# Reshaping a nanobody against a MarR family protein

The target is a MarR family protein from Eubacteriales.

Target sequence: MDPTKAIDRLYYNIILNELRMMNESNLYHSITYNSLLYLDLISYTENCTVSFLAGVLRVAKSSVTLKVNELIKQGLVEKKQSEQDRRVYFLTVRPEILEEFKKLDQATNYAVEQVKKQYTPDEMNRFCEMLDAFSSYYNDYCENTTKAKGDSREPESN

Starting nanobody, numbered sequentially along the chain: EVQLVESGGGLVQPGRSLTLSCAASGFTLSNYIMGWYRQAPGKQRELVALIYLGATQYADSVKGRFTISRDNAKNSIYLQMNSLRPEDTALYYCAKIDPLRGRGLTDNYIYWGQGTQVTVSS

This is the structural model for those sequences.
């Protein structure tokens, strides 16, 4: 089995089925996959700000601001002013939306539970290690390739 | 076994520098949002700095003085603290923000280290 083709098929199947599940959802049928990505990042990031999202996504702050305002109007995201610095606003996903996220996670949880029945704990641990390594090299390539355009940059390490 | 081991804290005079280190084991830290938090006596734990995919975020009180960085080869993050002030005195914690695939994860998604004490006094 070719690992690259296996990863590509997995990625395709996950995205395709998430879109199908979103289209069938009363809550999600009218939002885009890009919006779902924003909701994921916001839900993971303690003290999430527009600036942080812009940095992670490599998108202009103005574009992130427009998207976040759209998500707020859709009732998906809230802003909360920082108690320590009144110039700072933190982003959160509304609790009702978090409950709907659990429905999207059910497919992944079911698949993992079925795979666990067929493999030893050691095999599953090695699988997790391989996924972490893949993700790390994927992130390194994407980060270093974008940053390598400047001649004044330090040599990159992989 | 997920572990975060902080080091590099100590007693320093105002205006001096310290570098905190956090060595991670049991996971590849570059795949996660990593951060430094601090807790002064009698106060709530507060964010100091975050790093994820090359993006960083700092608390306003430390911008320009503190720098978070990551060394993937050593599976470690660092906090360079310059121009230290008495108000920087706190127990500093390394944090791993565990992004499970992303749909409403709210419980226990931050794993904390044991902390390293930084004391800034004349």
């Amino acid at each position: 089995m070719d690992p690259t083709k296996a990863i590509d098929r997995l990625y395709y199947n996950i995205i395709l089925n998430e879109l199908r599940m979103m289209n069938e959802s009363n809550l999600y049928h009218s939002i885009t996959y890009n919006s779902l990505l924003y909701l994921d990042l916001i839900s993971y990031t303690e003290n999430c700000t527009v600036s942080f999202l812009a940095g992670v996504l490599r998108v202009a702050k103005s574009s992130v601001t427009l998207k976040v305002n759209e998500l707020i109007k859709q009732g998906l995201v809230e802003k909360k002013q920082s108690e320590q610095d009144r110039r700072v606003y933190f982003l959160t996903v509304r609790p009702e939306i978090l409950e709907e996220f659990k429905k999207l996670d059910q497919a992944t949880n079911y698949a993992v539970e079925q795979v666990k029945k067929q493999y030893t704990p050691d095999e599953m641990n090695r699988f997790c290690e391989m996924l972490d390594a893949f993700s790390s090299y994927y992130n390194d390539y994407c980060e270093n390739t974008t940053k390598a355009k400047g001649d004044s940059r330090e040599p990159e390490s992989n | 076994e997920v572990q975060l081991v902080e080091s590099g804290g100590g007693l320093v005079q105002p205006g001096r520098s310290l570098t905190l280190s956090c060595a991670a084991s049991g996971f590849t830290l570059s795949n996660y949002i990593m951060g430094w938090y601090r807790q002064a006596p009698g106060k709530q734990r507060e964010l100091v700095a975050l790093i994820y995919l090359g993006a960083t975020q700092y608390a306003d009180s430390v911008k320009g003085r503190f720098t978070i960085s990551r060394d993937n080869a050593k599976n470690s993050i660092y906090l360079q603290m310059n121009s230290l002030r008495p108000e920087d005195t706190a127990l500093y914690y390394c944090a791993k923000i565990d992004p499970l695939r992303g749909r409403g994860l709210t419980d226990n998604y931050i794993y904390w280290g044991q902390g390293t004490q930084v004391t800034v006094s004349s």

Every structure and every effect on binding here is a computed prediction, and none has been measured.

## 1. p.Gly104Leu and p.Leu105Phe

The swaps p.Gly104Leu and p.Leu105Phe, both in the binder's CDR3 loop, leave its predicted hold on the target about as it was. Leu104 rests against target Lys102, which glycine only grazed, and Phe105 trades a faint contact with target Asp105 for packing against Asn109. Meanwhile, binder Leu100 and Gly102 lose their backbone hydrogen bonds to target Tyr44, perhaps offsetting the added packing. The starting nanobody remains the working design.

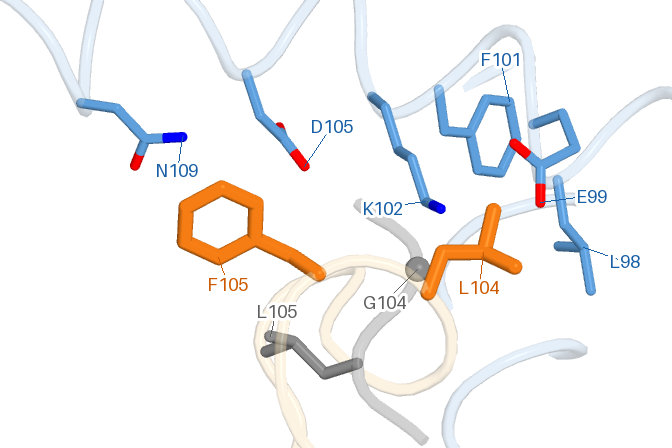
The p.Gly104Leu and p.Leu105Phe swaps, with old side chains in gray, new ones in orange, and target residues including Lys102, Asp105 and Asn109 in blue. Only one of the repeated predictions is pictured each time, with dashes for its possible hydrogen bonds; only those that persist from model to model count as bonds in the text.

## 2. p.Tyr32Phe and p.Gly102Asp

Pairing p.Tyr32Phe in CDR1 with p.Gly102Asp in CDR3 is computed to be a neutral change. Position 32 gives up a marginal contact with target Asp132, and position 102 loses its backbone hydrogen bond to target Tyr44. Neither new residue finds a steady partner, though binder Arg103 now meets target Ser43. Neither swap is kept.

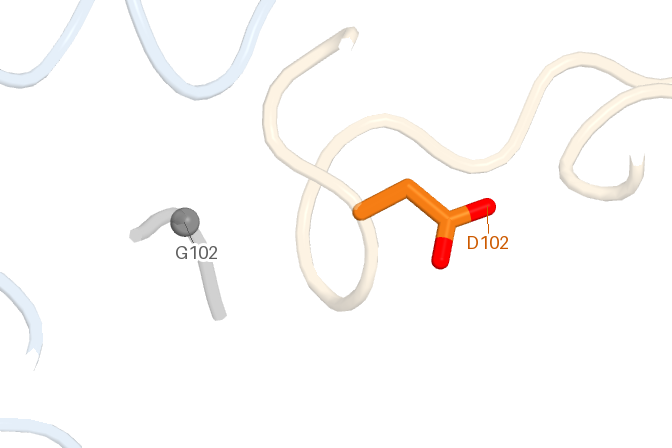
The p.Gly102Asp swap, with no target residue near enough to draw.

## 3. p.Gly54Lys and p.Arg101Gly

The variant with p.Gly54Lys in CDR2 and p.Arg101Gly in CDR3 roughly keeps its predicted affinity. Removing Arg101 costs a salt bridge to target Glu18 and a backbone hydrogen bond to target Tyr44, and binder Leu100 loses its Tyr44 bond too. Lys54 lies against the oppositely charged target Glu143, which may compensate, although a shift in pose blurs the comparison. The working design is unchanged.

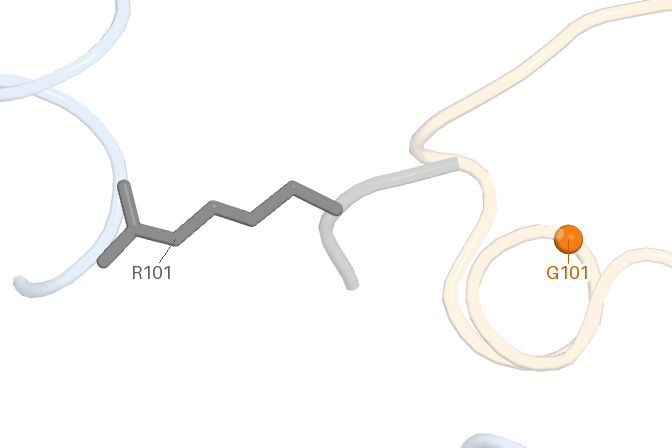
The p.Arg101Gly swap, with no target residue within drawing range.

## 4. p.Tyr52Val and p.Leu100Ile

Combining p.Tyr52Val in CDR2 with p.Leu100Ile in CDR3 seems to leave modelled affinity intact. The smaller Val52 still reaches target Phe52 but no longer Val56. Binder positions 100 to 102 lose their backbone hydrogen bonds to target Tyr44, while binder Leu105 gains contact with target Glu46. The contacts do not show why these losses cost so little. Both swaps are set aside.

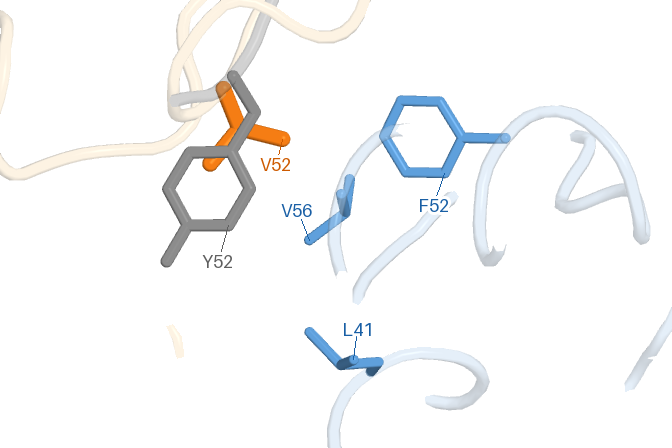
The p.Tyr52Val swap beside target Leu41, Phe52 and Val56.

## 5. p.Asn31His and p.Arg101Phe

With p.Asn31His in CDR1 and p.Arg101Phe in CDR3, the predicted hold is looser than the working design's. Asn31 hydrogen-bonded to target Asn139 and the backbone of Asp132 and Ser136. His31 still bonds to the latter two residues but misses Asn139, as does binder Leu53. Phe101, being uncharged, cannot keep the salt bridge to target Glu18.

Design 3 tolerated losing Arg101, so suspicion falls on the bulkier histidine, but neither swap is tested alone. Both are dropped.

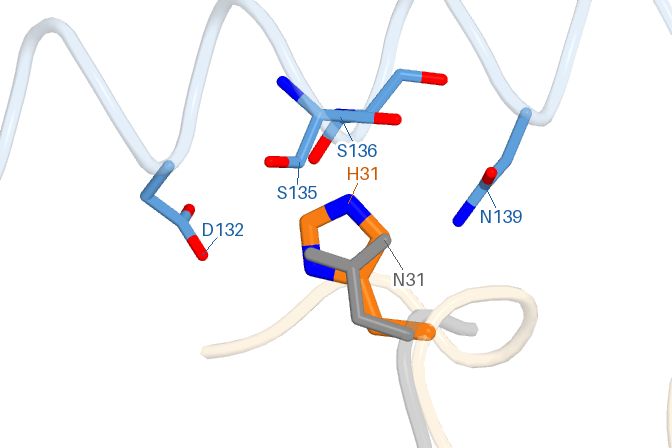
The p.Asn31His swap among target Asp132, Ser135, Ser136 and Asn139.

## 6. p.Leu105Val

On its own, p.Leu105Val in CDR3 is predicted to be neutral. Leucine only brushed target Asp105, whereas valine finds a hydrophobic partner in target Leu98. Binder Arg101 loses its backbone hydrogen bond to target Tyr44, possibly cancelling that gain. The working design keeps its leucine.

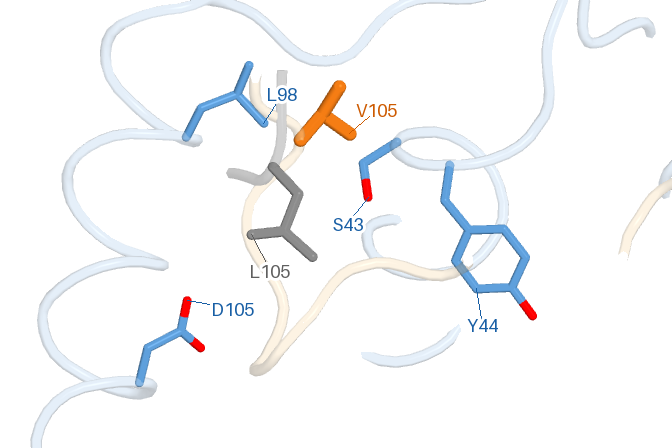
The p.Leu105Val swap with target Ser43, Tyr44, Leu98 and Asp105.

## 7. p.Gly54Tyr and p.Thr106Trp

The binder carrying p.Gly54Tyr in CDR2 and p.Thr106Trp in CDR3 keeps about the same computed affinity. Tyr54 leans on target Arg58 and Glu143, where glycine hardly made contact. Trp106, like the threonine before it, has no lasting partner. Extra aromatic surface apparently buys little here, and neither swap goes forward.

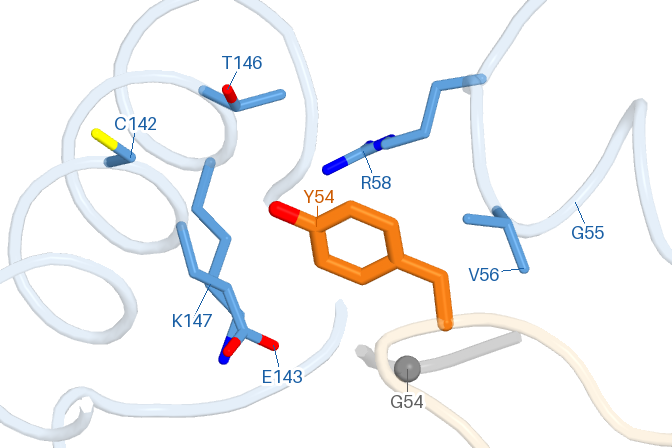
The p.Gly54Tyr swap near target residues including Arg58 and Glu143.

## 8. p.Thr28Ser and p.Gln57Asn

Together, p.Thr28Ser in CDR1 and p.Gln57Asn in CDR2 seem to enhance predicted affinity. Thr28 sat against target Ser136, while Ser28 hydrogen-bonds to target Asp132 through both backbone and side chain. The shorter Asn57 gives up a bond to target Thr49 but retains the bond to the Asn47 backbone and the contact with Phe52. Binder Ser30 gains a backbone bond to target Asn139, and binder Leu100 loses its bond to Tyr44.

A carboxylate is a good acceptor for hydroxyl and backbone donors, so the richer CDR1 network is a plausible cause, though the credit cannot be divided. This becomes the working design.

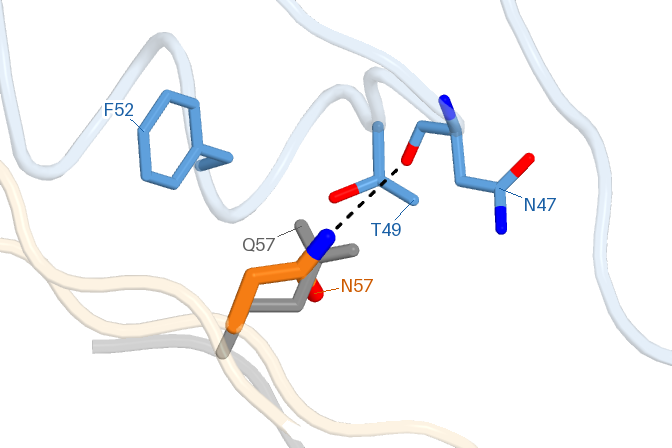
The p.Gln57Asn swap beside target Asn47, Thr49 and Phe52.

## 9. p.Gly104Tyr and p.Leu105Thr

The CDR3 swaps p.Gly104Tyr and p.Leu105Thr loosen the modelled hold. In the working design, Leu105 now lies against target Thr45 and Glu46, and the polar Thr105 leaves them for Lys102. Tyr104 reaches target Asp105, where glycine had only skimmed Ser43 and Leu98. At target Tyr44, binder Arg103 gains contact and Ile33 loses it. Disturbed packing around this stretch of the target may explain the decline. Both swaps are discarded.

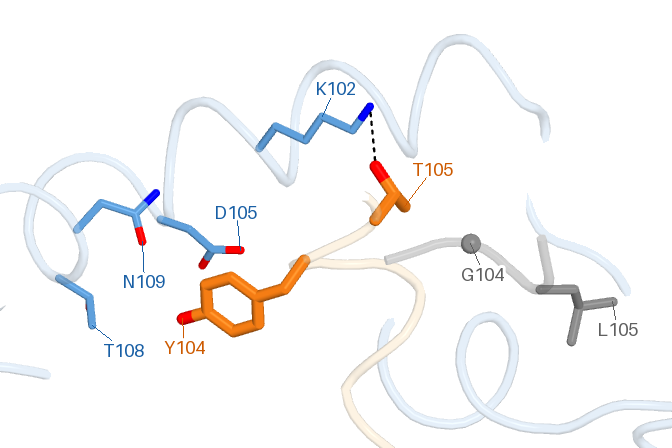
The p.Gly104Tyr and p.Leu105Thr swaps with target Lys102, Asp105, Thr108 and Asn109.

## 10. p.Ser28Gly and p.Asn57Gln

Making p.Ser28Gly alongside the reversion p.Asn57Gln is a predicted setback. Without a hydroxyl, Gly28 keeps only the backbone bond to target Asp132. Gln57 loses target Asn47 and Phe52 and scarcely reaches Thr49. The pose shifts: binder Ser30 and Asn72 pick up target Asp140, but binder Ile33 leaves Tyr44 and binder Tyr37 leaves Glu46. The new contacts appear not to repay the losses, so Ser28 and Asn57 stay.

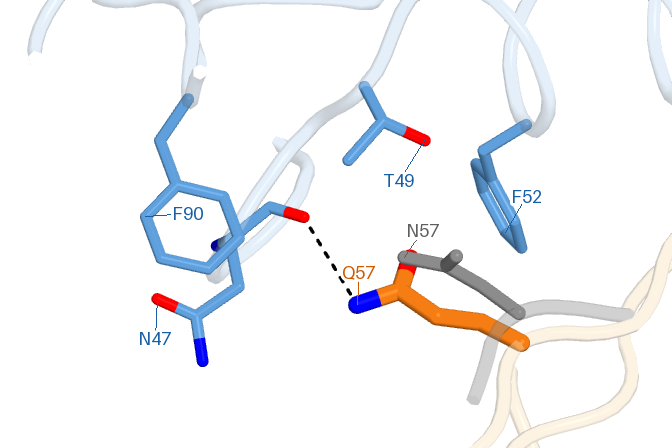
The p.Asn57Gln swap with target Asn47, Thr49, Phe52 and Phe90.

## 11. p.Pro99Phe

The p.Pro99Phe variant, altered only in CDR3, gains predicted affinity. Both residues contact target Tyr44, so a new partner is not the explanation. Phenylalanine may offer the tyrosine ring a broader aromatic surface, or removing proline may relax the loop's backbone. Phe99 joins the working design.

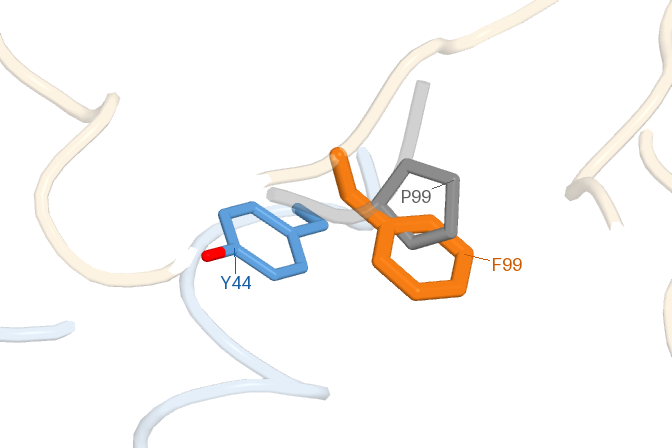
The p.Pro99Phe swap next to target Tyr44.

## 12. p.Ser28Trp and p.Gly104Ile

Introducing p.Ser28Trp in CDR1 and p.Gly104Ile in CDR3 appears to leave computed affinity intact. Trp28 loses serine's side-chain bond to target Asp132, keeps the backbone bond, and spreads over Asp132, Ala133, Ser136 and Tyr137. Binder Ser30 and Tyr32 add hydrogen bonds to target Ser136 and Asp132, respectively, and these gains may balance the lost hydroxyl. Ile104, like glycine, only grazes target Leu98. Neither swap is adopted.

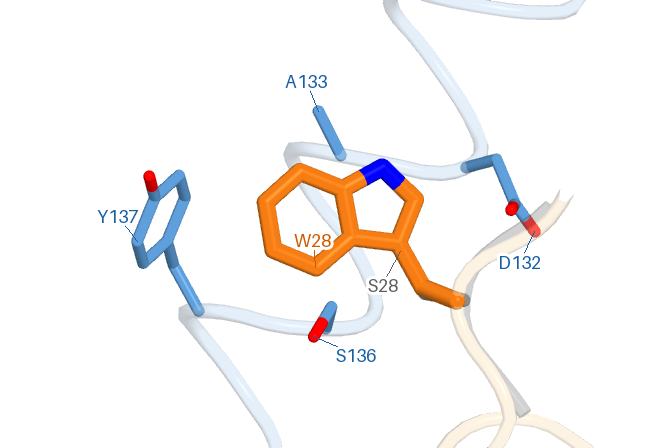
The p.Ser28Trp swap with target Asp132, Ala133, Ser136 and Tyr137.

## 13. p.Arg103Ser

The CDR3 swap p.Arg103Ser leaves the expected hold much as it was. Neither residue engages the target steadily, which probably explains the indifference. A new contact between binder Thr56 and target Glu156 brings no evident benefit, and Arg103 stays.

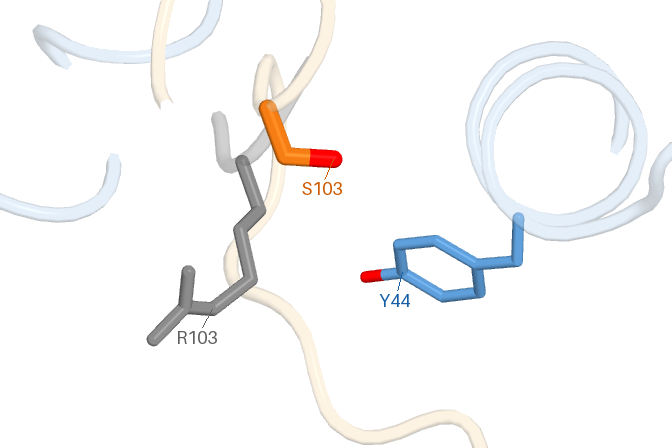
The p.Arg103Ser swap near target Tyr44.

## 14. p.Ser28Thr and p.Phe99Pro

The reversions p.Ser28Thr and p.Phe99Pro amount to a computed setback. Thr28 keeps both kinds of hydrogen bond to target Asp132 and adds contact with Ser136, while Pro99 still meets target Tyr44. The contacts do not explain the drop, but design 11 points to the loss of phenylalanine. The working design stands.

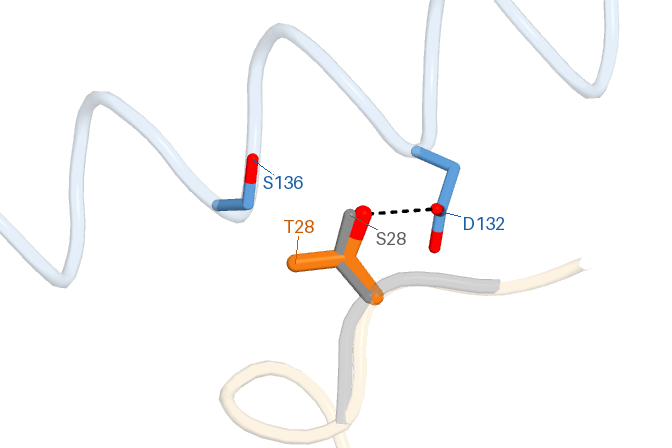
The p.Ser28Thr swap beside target Asp132 and Ser136.

## 15. p.Ile97Thr and p.Leu105Val

The CDR3 variant with p.Ile97Thr and p.Leu105Val gains modelled affinity. Position 97 remains at the fringe of target Tyr44. Leu105 has no steady contact in the current working design, whereas Val105 settles against target Tyr44, Thr45 and Glu46.

The compact valine may fit this surface better, yet it was neutral in design 6, where it met target Leu98. The gain could therefore come from Thr97, or from valine in its altered surroundings. Both swaps are carried forward.

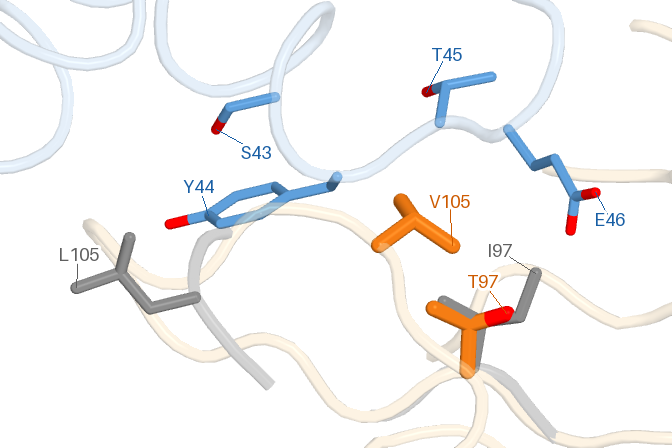
The p.Ile97Thr and p.Leu105Val swaps with target Ser43, Tyr44, Thr45 and Glu46.

## 16. p.Asn57Lys and p.Phe99Pro

Combining p.Asn57Lys in CDR2 with p.Phe99Pro in CDR3 seems to diminish predicted affinity. Lys57 preserves the contacts with target Asn47 and Phe52, and Pro99 still touches target Tyr44. Binder Leu47 loses target Asn47, although binder Ser30 and Arg101 gain contacts. Losing Phe99 is again a likely cause, but lysine's share is unknown. Neither swap is kept.

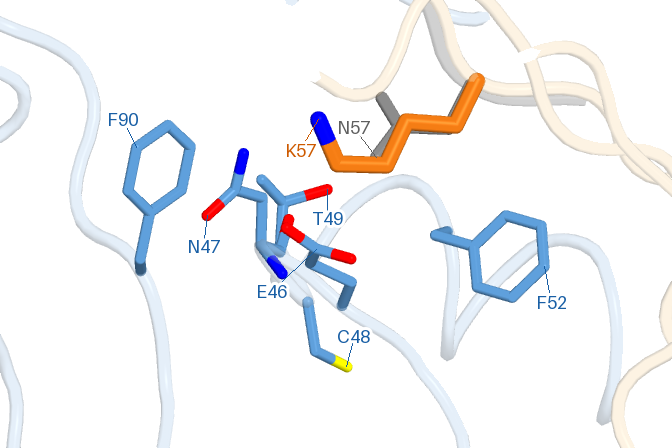
The p.Asn57Lys swap among target residues including Asn47, Thr49 and Phe52.

## The final design

Design 15 is the best overall and is predicted to be a far better binder than the starting nanobody. It carries p.Thr28Ser, p.Gln57Asn, p.Ile97Thr, p.Pro99Phe and p.Leu105Val, and its interface is modelled with confidence.

Final sequence: EVQLVESGGGLVQPGRSLTLSCAASGFSLSNYIMGWYRQAPGKQRELVALIYLGATNYADSVKGRFTISRDNAKNSIYLQMNSLRPEDTALYYCAKTDFLRGRGVTDNYIYWGQGTQVTVSS

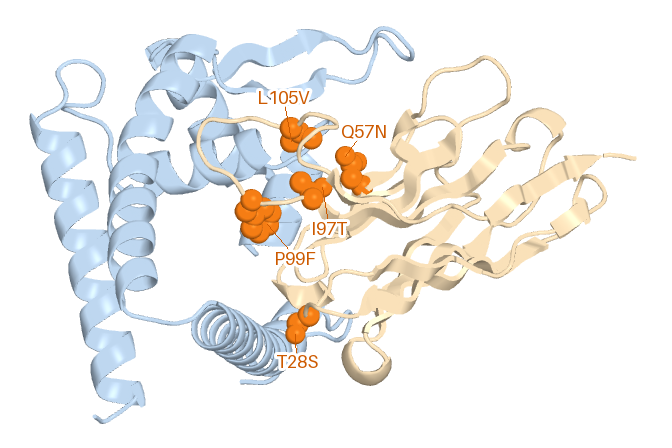
The final complex, with the target in pale blue, the binder in pale orange and the changed side chains as orange spheres.

## What this target wants

Around target Tyr44, Thr45 and Glu46, the predictions favor side-chain packing. Aromatic Phe99 in the binder has the clearest support, and compact Val105 is favored in company with Thr97. Binder Ile33 and the framework residues Tyr37 and Leu47 complete this patch, while CDR3's backbone bonds to Tyr44 appear dispensable.

Along the target helix from Asp132 to Asn139, they favor small hydrogen-bonding residues, namely binder Ser28, Ser30 and Asn31, though position 28 also accommodates tryptophan. In CDR2, the short amide of Asn57 bonds to the target Asn47 backbone, and binder Tyr52 and Ala55 cover hydrophobic target Phe52 and Val56. Binder Arg101 pairs with target Glu18 and Asp40, but may not be essential.

The predictions argue against proline at binder position 99. More tentatively, since each came with another swap, they disfavor Gly28, His31, Phe101, Thr105 with Tyr104, and longer side chains at 57. Simply adding bulk at 54, 104 or 106 brings no predicted gain in the combinations tried.